# Fitting a nanobody to methylmalonyl-CoA epimerase

This site on methylmalonyl-CoA epimerase from a Chloroflexota bacterium mixes hydrophobic side chains with acidic and basic ones across helix, loop and strand. A binder has to cover the greasy parts without burying polar groups that are left with no partner. All structures and binding outcomes here were computer predictions, not measurements.

Target sequence: MDQSPLAVHHIGVAVPSIDDAMHFYGEKLGLSLVESLELPERQLRVAFVKASNILIELLEPTDPDTTVARFIERRGPGLHHLCFGTPDIREHLRDLKDKGVELIDEAPRPGAQGEVAFLQPAAALGVLVELLQPAS

Starting nanobody: QVQLQESGGGLVQAGGSLRLSCVASGRPVSDLAIVWFRQAPGKERKFVAAIFKSRALYAESVKGRFTISRDNAKNTVHLQMNSLKPEDTAVYYCHSVDRYTLDEYWGKGTQVTVSS

Predicted complex (target, then binder):
Amino acid sequence: MDQSPLAVHHIGVAVPSIDDAMHFYGEKLGLSLVESLELPERQLRVAFVKASNILIELLEPTDPDTTVARFIERRGPGLHHLCFGTPDIREHLRDLKDKGVELIDEAPRPGAQGEVAFLQPAAALGVLVELLQPAS
Amino acid sequence: QVQLQESGGGLVQAGGSLRLSCVASGRPVSDLAIVWFRQAPGKERKFVAAIFKSRALYAESVKGRFTISRDNAKNTVHLQMNSLKPEDTAVYYCHSVDRYTLDEYWGKGTQVTVSS
């Protein structure tokens, strides 16, 4: 696979309320809303805002039993995950597995911006890393 | 490609109202996030309000006075501006970002002037 360097697609930020977060990200920082979605199967609301070169994904849990809600309970609102874009997520996951990287998702699943898969945080020194193959 | 065109600006006395329109072409407005920004002379553009699907978001300085809405049949987003203040004086821009390519589309702007 002939590739340019891997690009960051977005940074996920866990927030109690997207509306409240937009007072900072939208009003004070001037970032533009790209998309806002309800993801009922993940019990989340998400909003993407655009910085010049990447997106910020605001994640609002809609149920206290979500991983994002537990993240906020345990650590407070804040940086949740880092997402890298990939042109071929299945090939990338196979390559990572062959290199001994532990995966949360053995196969891609649907996400807000395309197919996604998470790696085990231990593989990335405690950072939750996501791969995304953008919808074409 | 997406093209955006604002209209509805003008001169109004403080306490008055205006209704801005942003007509989209190239794509259905139902598939777009439409964001209003405003820019006073010599200042940075500032967020005013945004709409995507049924979700509306507002800057704190306009909350309760401005209402954003979408008319899918006319492919248009409206910004109803009530209780206008001199500090609302600015060029108002309609903006959208393609969620896949991240290309940015800007309208040319419409002037709103609120006299005291």

Residues are numbered sequentially along each chain, not by an antibody scheme. Each candidate was made from the baseline, the best design up to that point, and replaced it only if predicted to bind better.

## 1. V35T and F52H

Binder V35 in CDR1 rested against target L33, and F52 in CDR2 lay over target E35 and S36. With V35T and F52H adopted, the target was predicted to be held more tightly, and both entered the baseline.

T35 formed a hydrogen bond to the backbone of target L33. H52 kept the old packing and added a hydrogen bond to the backbone of target S36. Binder R55 gained contact with target S36 and a salt bridge to E38, while binder E104 lost its packing against target K50. Pairing with exposed backbone probably helped, though neither substitution could be credited alone.

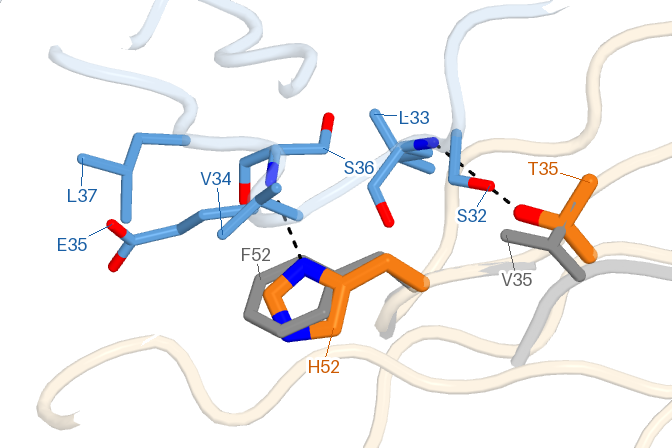
V35T and F52H beside target S32 through L37, with old side chains gray, new ones orange and target residues blue. Throughout, dashed lines are the polar contacts of just the one model drawn; some don't hold up in repeat predictions, and the text doesn't count them.

## 2. T35W and H95N

Binder T35 hydrogen-bonded to the target's L33 backbone, and H95 in CDR3 to target S32. Carrying T35W and H95N, the candidate was expected to be a far weaker binder than the baseline.

No reliable bound structure emerged. Tryptophan may have been too large for the space, or asparagine too short to reach its partner.

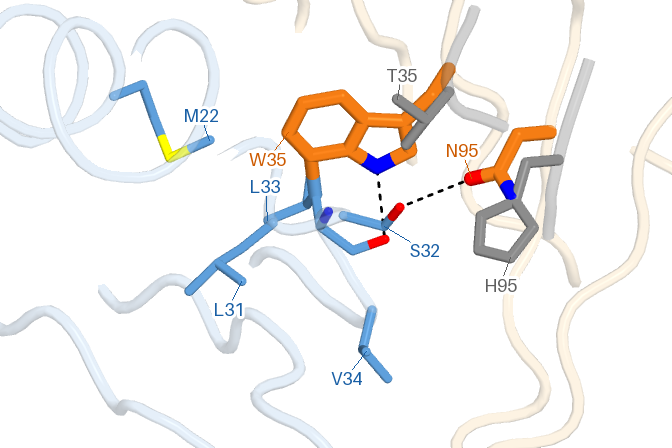
T35W and H95N with target M22, L31, S32, L33 and V34.

## 3. A33Y and A50G

Binder A33 in CDR1 touched target L33 and V34, and A50 in CDR2 also met target L33. In the modelled complex, the A33Y and A50G variant bound far less favorably than the baseline.

Its placement was too uncertain to assign contacts. Tyrosine could have crowded a close approach, while glycine would have removed a packing methyl group and loosened the backbone.

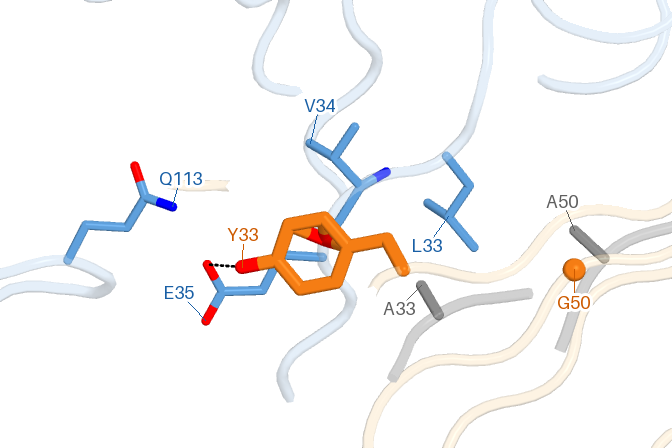
A33Y and A50G near target L33, V34, E35 and Q113.

## 4. Y58K and Y100K

Binder Y58 in CDR2 only grazed target H23, and Y100 in CDR3 brushed target A135 and S136. Predicted binding with Y58K and Y100K held about level, and the baseline stayed unchanged.

K58 remained in marginal contact with target H23, as did K100 with target S136. Both positions seemed peripheral enough for a lysine to keep its charge in water.

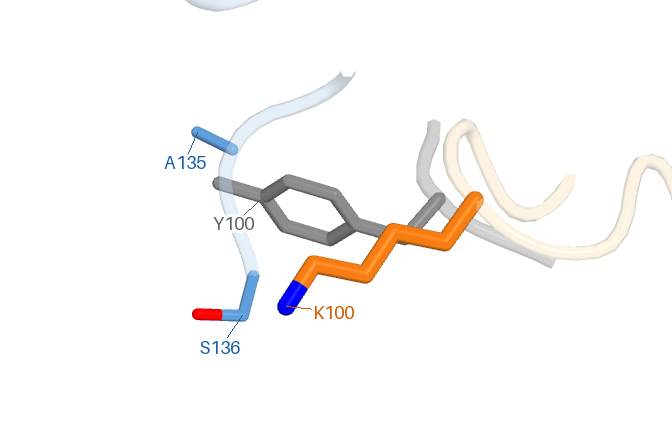
Y100K beside target A135 and S136.

## 5. T35V and L102N

Binder T35 bonded to the target's L33 backbone, while L102 in CDR3 leaned on target K50 and L55. Against the baseline, the prediction for T35V with L102N was far weaker binding.

The candidate could not be positioned with confidence. Valine lacks threonine's hydroxyl, and asparagine puts a polar amide where leucine offered hydrophobic surface. Either loss could have contributed.

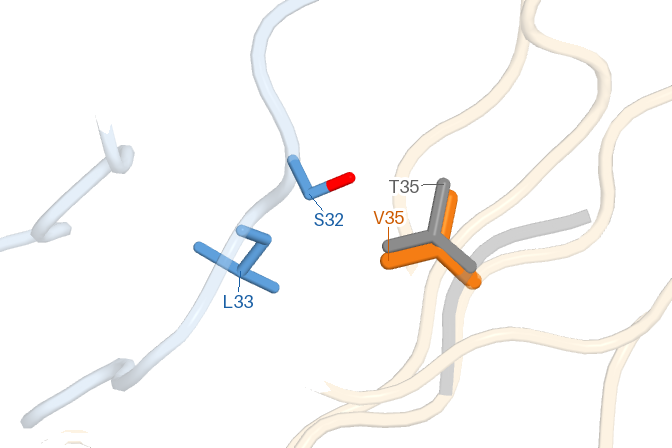
T35V next to target S32 and L33.

## 6. V97T

Binder V97 in CDR3 sat against target V34 and K50. Had V97T been adopted, the expected hold on the target would have been weaker.

T97 kept the same neighbors, but binder H95 lost its hydrogen bond to target S32. Threonine nearly matches valine in shape, so polarity was the likely cost: a hydroxyl is poorly suited to a hydrophobic contact and may have disturbed the nearby bond.

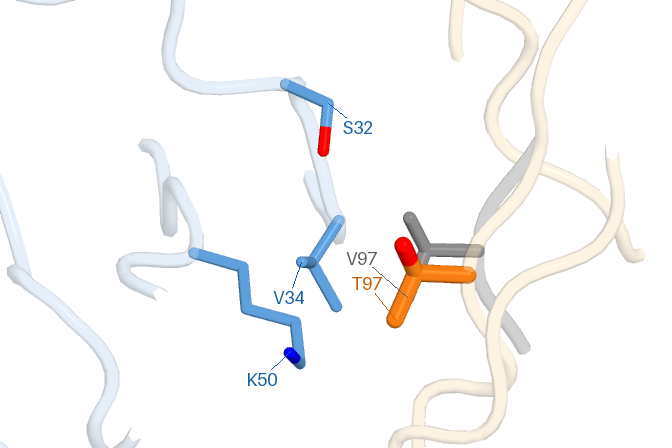
V97T among target S32, V34 and K50.

## 7. T35A and Y100T

Binder T35 supplied the hydrogen bond to target L33, whereas Y100 scarcely reached target A135 and S136. Carrying T35A and Y100T, the nanobody was predicted to be a weaker binder than the baseline.

Neither new residue kept a persistent contact with the target. The lost backbone bond seemed the likelier cause, given how little Y100 had touched, but the pairing left this unproven.

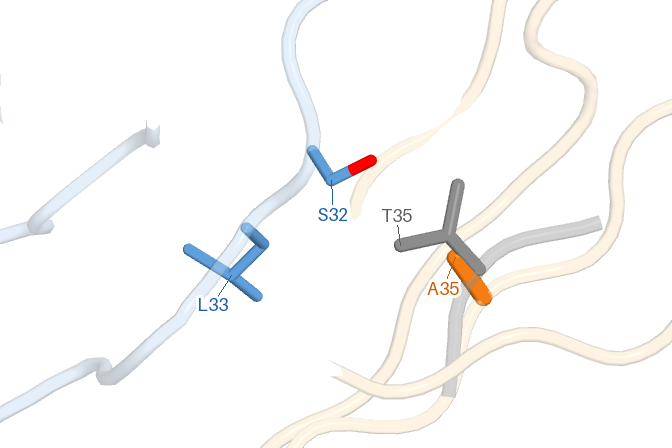
T35A alongside target S32 and L33.

## 8. I51R and L57R

In the binder's CDR2, I51 made only glancing contact with target L33, while L57 covered target D19, M22 and L33. In the computed complex, the I51R and L57R variant bound far less favorably than the baseline.

No dependable arrangement was found. Although target D19 offered an opposite charge, R57 may have suffered beside the hydrophobic M22 and L33. Residue 51 typically points into a nanobody's core, so arginine there could also have upset the fold.

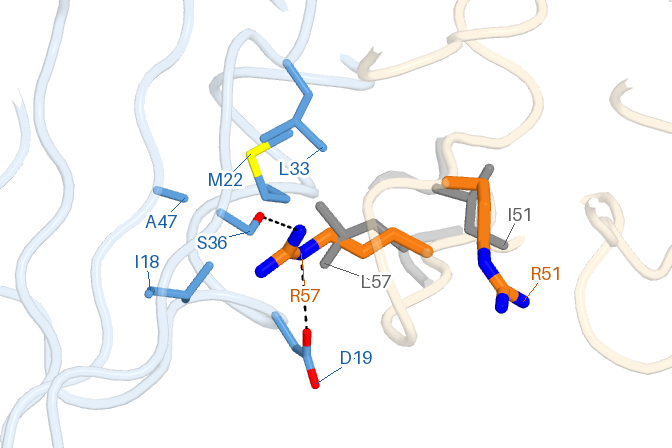
I51R and L57R with target I18, D19, M22, L33, S36 and A47.

## 9. E104D

Binder E104 in CDR3 formed a salt bridge with target K50. Computed binding with E104D was essentially unchanged, and the baseline kept glutamate.

D104 preserved the bridge, and binder L102 gained a backbone hydrogen bond to target K50. The flexible lysine apparently accommodated the shorter acid.

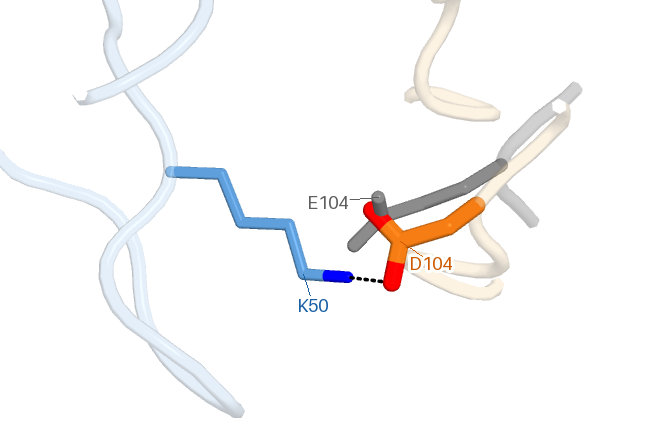
E104D opposite target K50.

## 10. Y58P and R99K

Binder Y58 lightly touched target H23, and R99 in CDR3 lay against target E35 in a salt bridge. Compared with the baseline, Y58P with R99K gave stronger predicted binding, and both were carried forward.

P58 had no lasting target contact, while K99 retained arginine's interactions. The gains appeared elsewhere: binder T35 met target S32, binder S61 made a backbone hydrogen bond to target E27, and binder E104 again packed against target K50. Proline may have restrained the backbone leading to S61, but its effect was not separated from the lysine's.

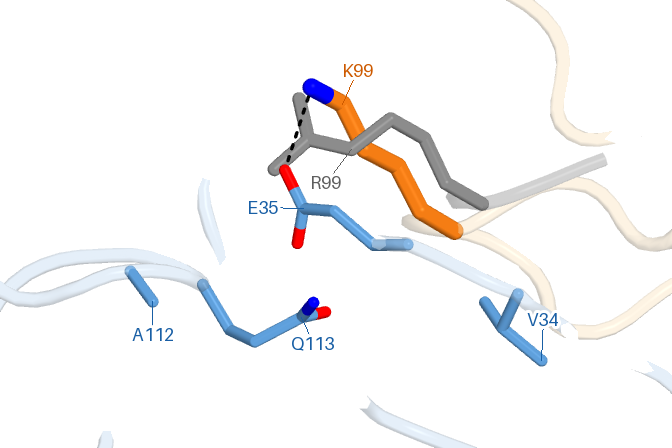
R99K near target V34, E35, A112 and Q113.

## 11. L57F

Binder L57 occupied the patch formed by target D19, M22 and L33. With L57F adopted, the target was expected to be held more tightly, and this candidate became the baseline.

F57 kept those contacts and also reached I18 on the target helix. Binder R55 gave up its contacts with target I18 and S36. The larger ring probably filled this mostly hydrophobic patch well enough to outweigh those losses.

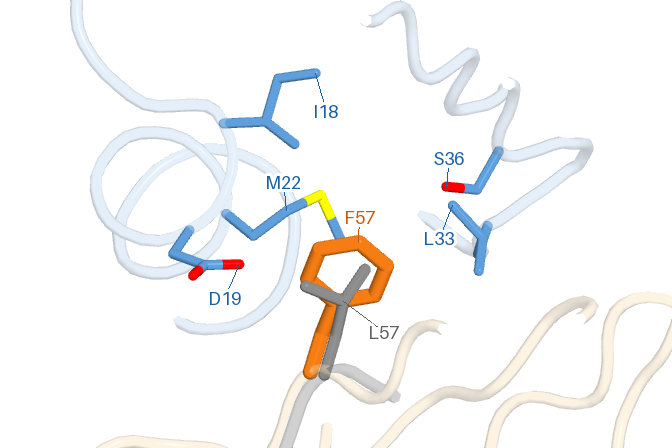
L57F against target I18, D19, M22, L33 and S36.

## 12. T35L

Binder T35 now touched target S32 as well as bonding to the L33 backbone. Carrying T35L, the candidate was modelled as a weaker binder than the baseline.

L35 contacted both target residues but could not make the hydrogen bond. In the binder's framework, F37 lost target G30 and S32, and F47 lost target M22, although binder L102 gained a backbone bond to target K50. This lone substitution suggested that hydrophobic bulk was a poor replacement for the hydroxyl and pushed neighboring surfaces apart.

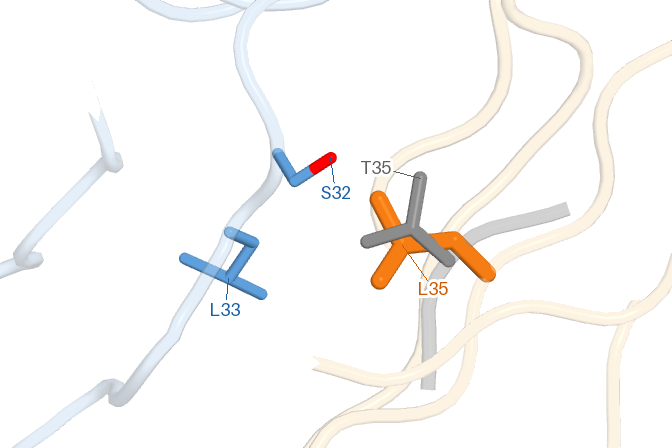
T35L beside target S32 and L33.

## 13. A33I and I51E

Binder A33 nestled against target L33 and V34, while I51 just reached target L33. In the modelled complex, the A33I and I51E variant bound far less favorably than the baseline.

I33 touched target L33 and E35 but not V34, and E51 made no stable contact. Binder H52 lost its packing against target E35, and binder S61 lost its hydrogen bonds to target E27. Isoleucine may have wedged the surfaces apart, or a charge facing the binder's core may have distorted CDR2.

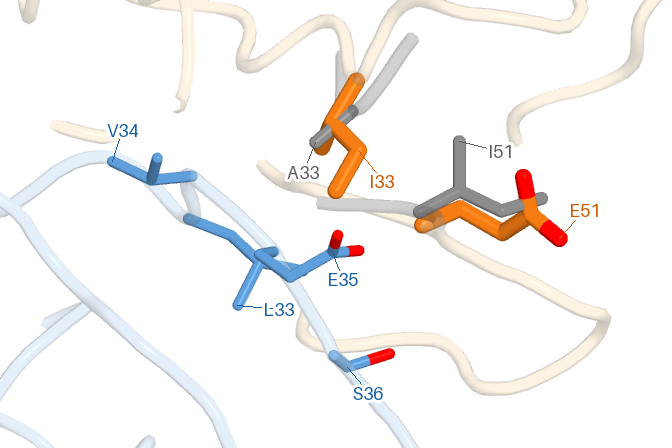
A33I and I51E with target L33, V34, E35 and S36.

## 14. H95Q and K99R

Binder H95 hydrogen-bonded to target S32, and K99 both packed and paired its charge with target E35. Predicted binding with H95Q and K99R stayed about the same, so neither was kept.

Q95 maintained the bond to target S32. R99 retained the interactions with target E35 and added a hydrogen bond to the target's A112 backbone, while binder T35 lost contact with target S32. Each replacement seemed able to do its predecessor's main job.

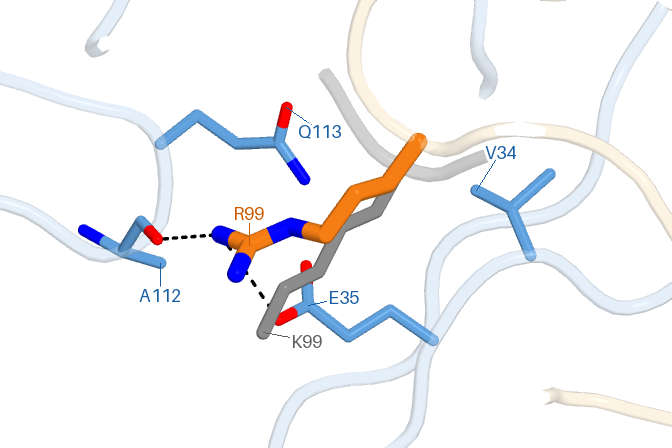
K99R among target V34, E35, A112 and Q113.

## 15. T35I and K99R

Binder T35 engaged target S32 and the L33 backbone, and K99 bridged to target E35. Set against the baseline, T35I with K99R was computed to bind more weakly.

I35 only packed against target L33, whereas R99 preserved the salt bridge. Binder F57 gained target S36, but the framework lost ground: F37 left target S32, F47 left target M22, and S61 lost its backbone bond to target E27. Arginine had been tolerated in candidate 14 and these losses resembled those with T35L, making isoleucine the likelier cause.

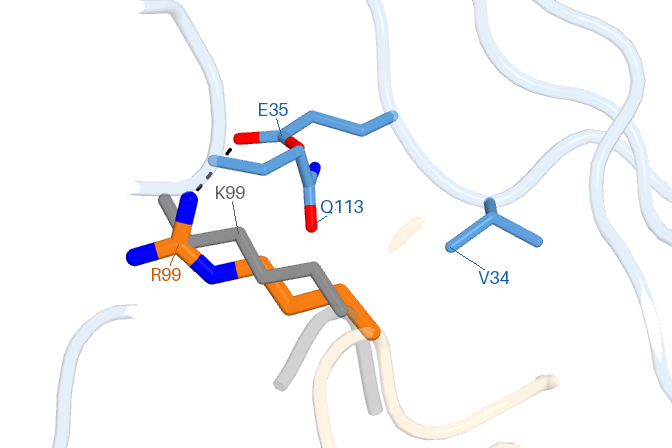
K99R beside target V34, E35 and Q113.

## 16. E104D

In this baseline, binder E104 lay against target K50 in addition to forming the salt bridge. Had E104D been adopted, the target would have been held about equally tightly in the prediction, so glutamate stayed.

D104 kept the bridge but not the packing. Binder L102 gained a backbone hydrogen bond to target K50, and binder S61 lost a hydrogen bond to target E27. Charge again appeared to matter more than length.

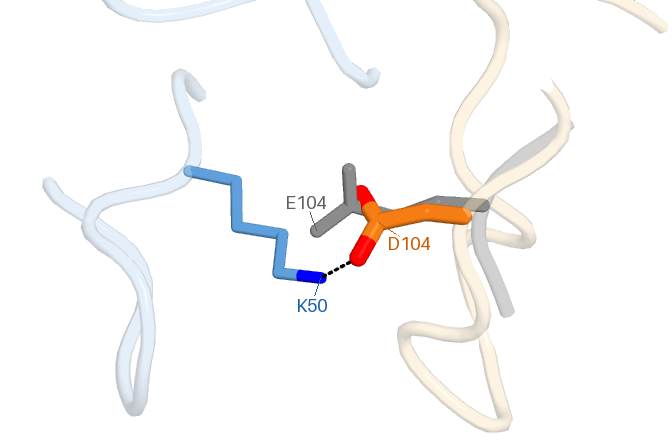
E104D next to target K50.

## The final design

Candidate 11 was the best overall, carrying V35T, F52H, L57F, Y58P and R99K. It was predicted to bind far better than the starting nanobody, and its interface was modelled with confidence.

Final sequence: QVQLQESGGGLVQAGGSLRLSCVASGRPVSDLAITWFRQAPGKERKFVAAIHKSRAFPAESVKGRFTISRDNAKNTVHLQMNSLKPEDTAVYYCHSVDKYTLDEYWGKGTQVTVSS

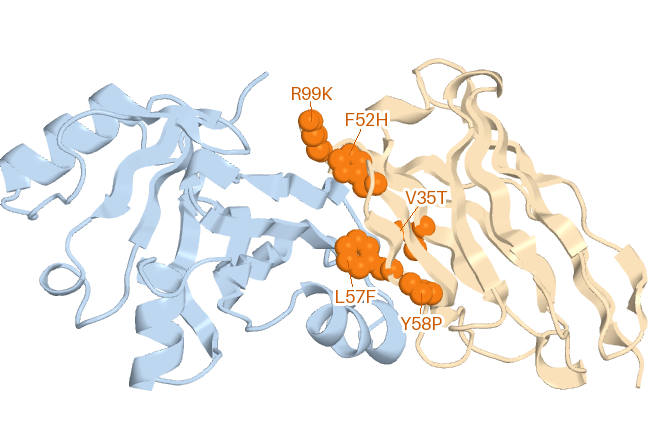
The whole final complex, with the target pale blue, the binder pale orange and the side chains that differ from the start as orange spheres.

## What this target wants

The predictions favored a binder that surrounded target L33 with close packing while hydrogen-bonding to the nearby backbone. Binder position 35 did best as threonine, compact and able to bond to target L33. Histidine at 52 reached the target's S36 backbone, though it was never tested alone. Phenylalanine suited position 57, covering target I18, M22 and L33, and nonpolar valine was preferred to threonine at 97. Framework F37 and F47 extended the packing but were never varied.

The other polar contacts were more forgiving. The predictions accepted histidine or glutamine at binder position 95 for target S32, lysine or arginine at 99 for target E35, and either acid at 104 for target K50.

They argued against trading the binder's T35 hydroxyl for a hydrophobic side chain. Bulk at binder position 33, glycine at 50, charge at 51 or 57, and asparagine at 95 or 102 also looked worth avoiding, although each appeared only in a paired substitution.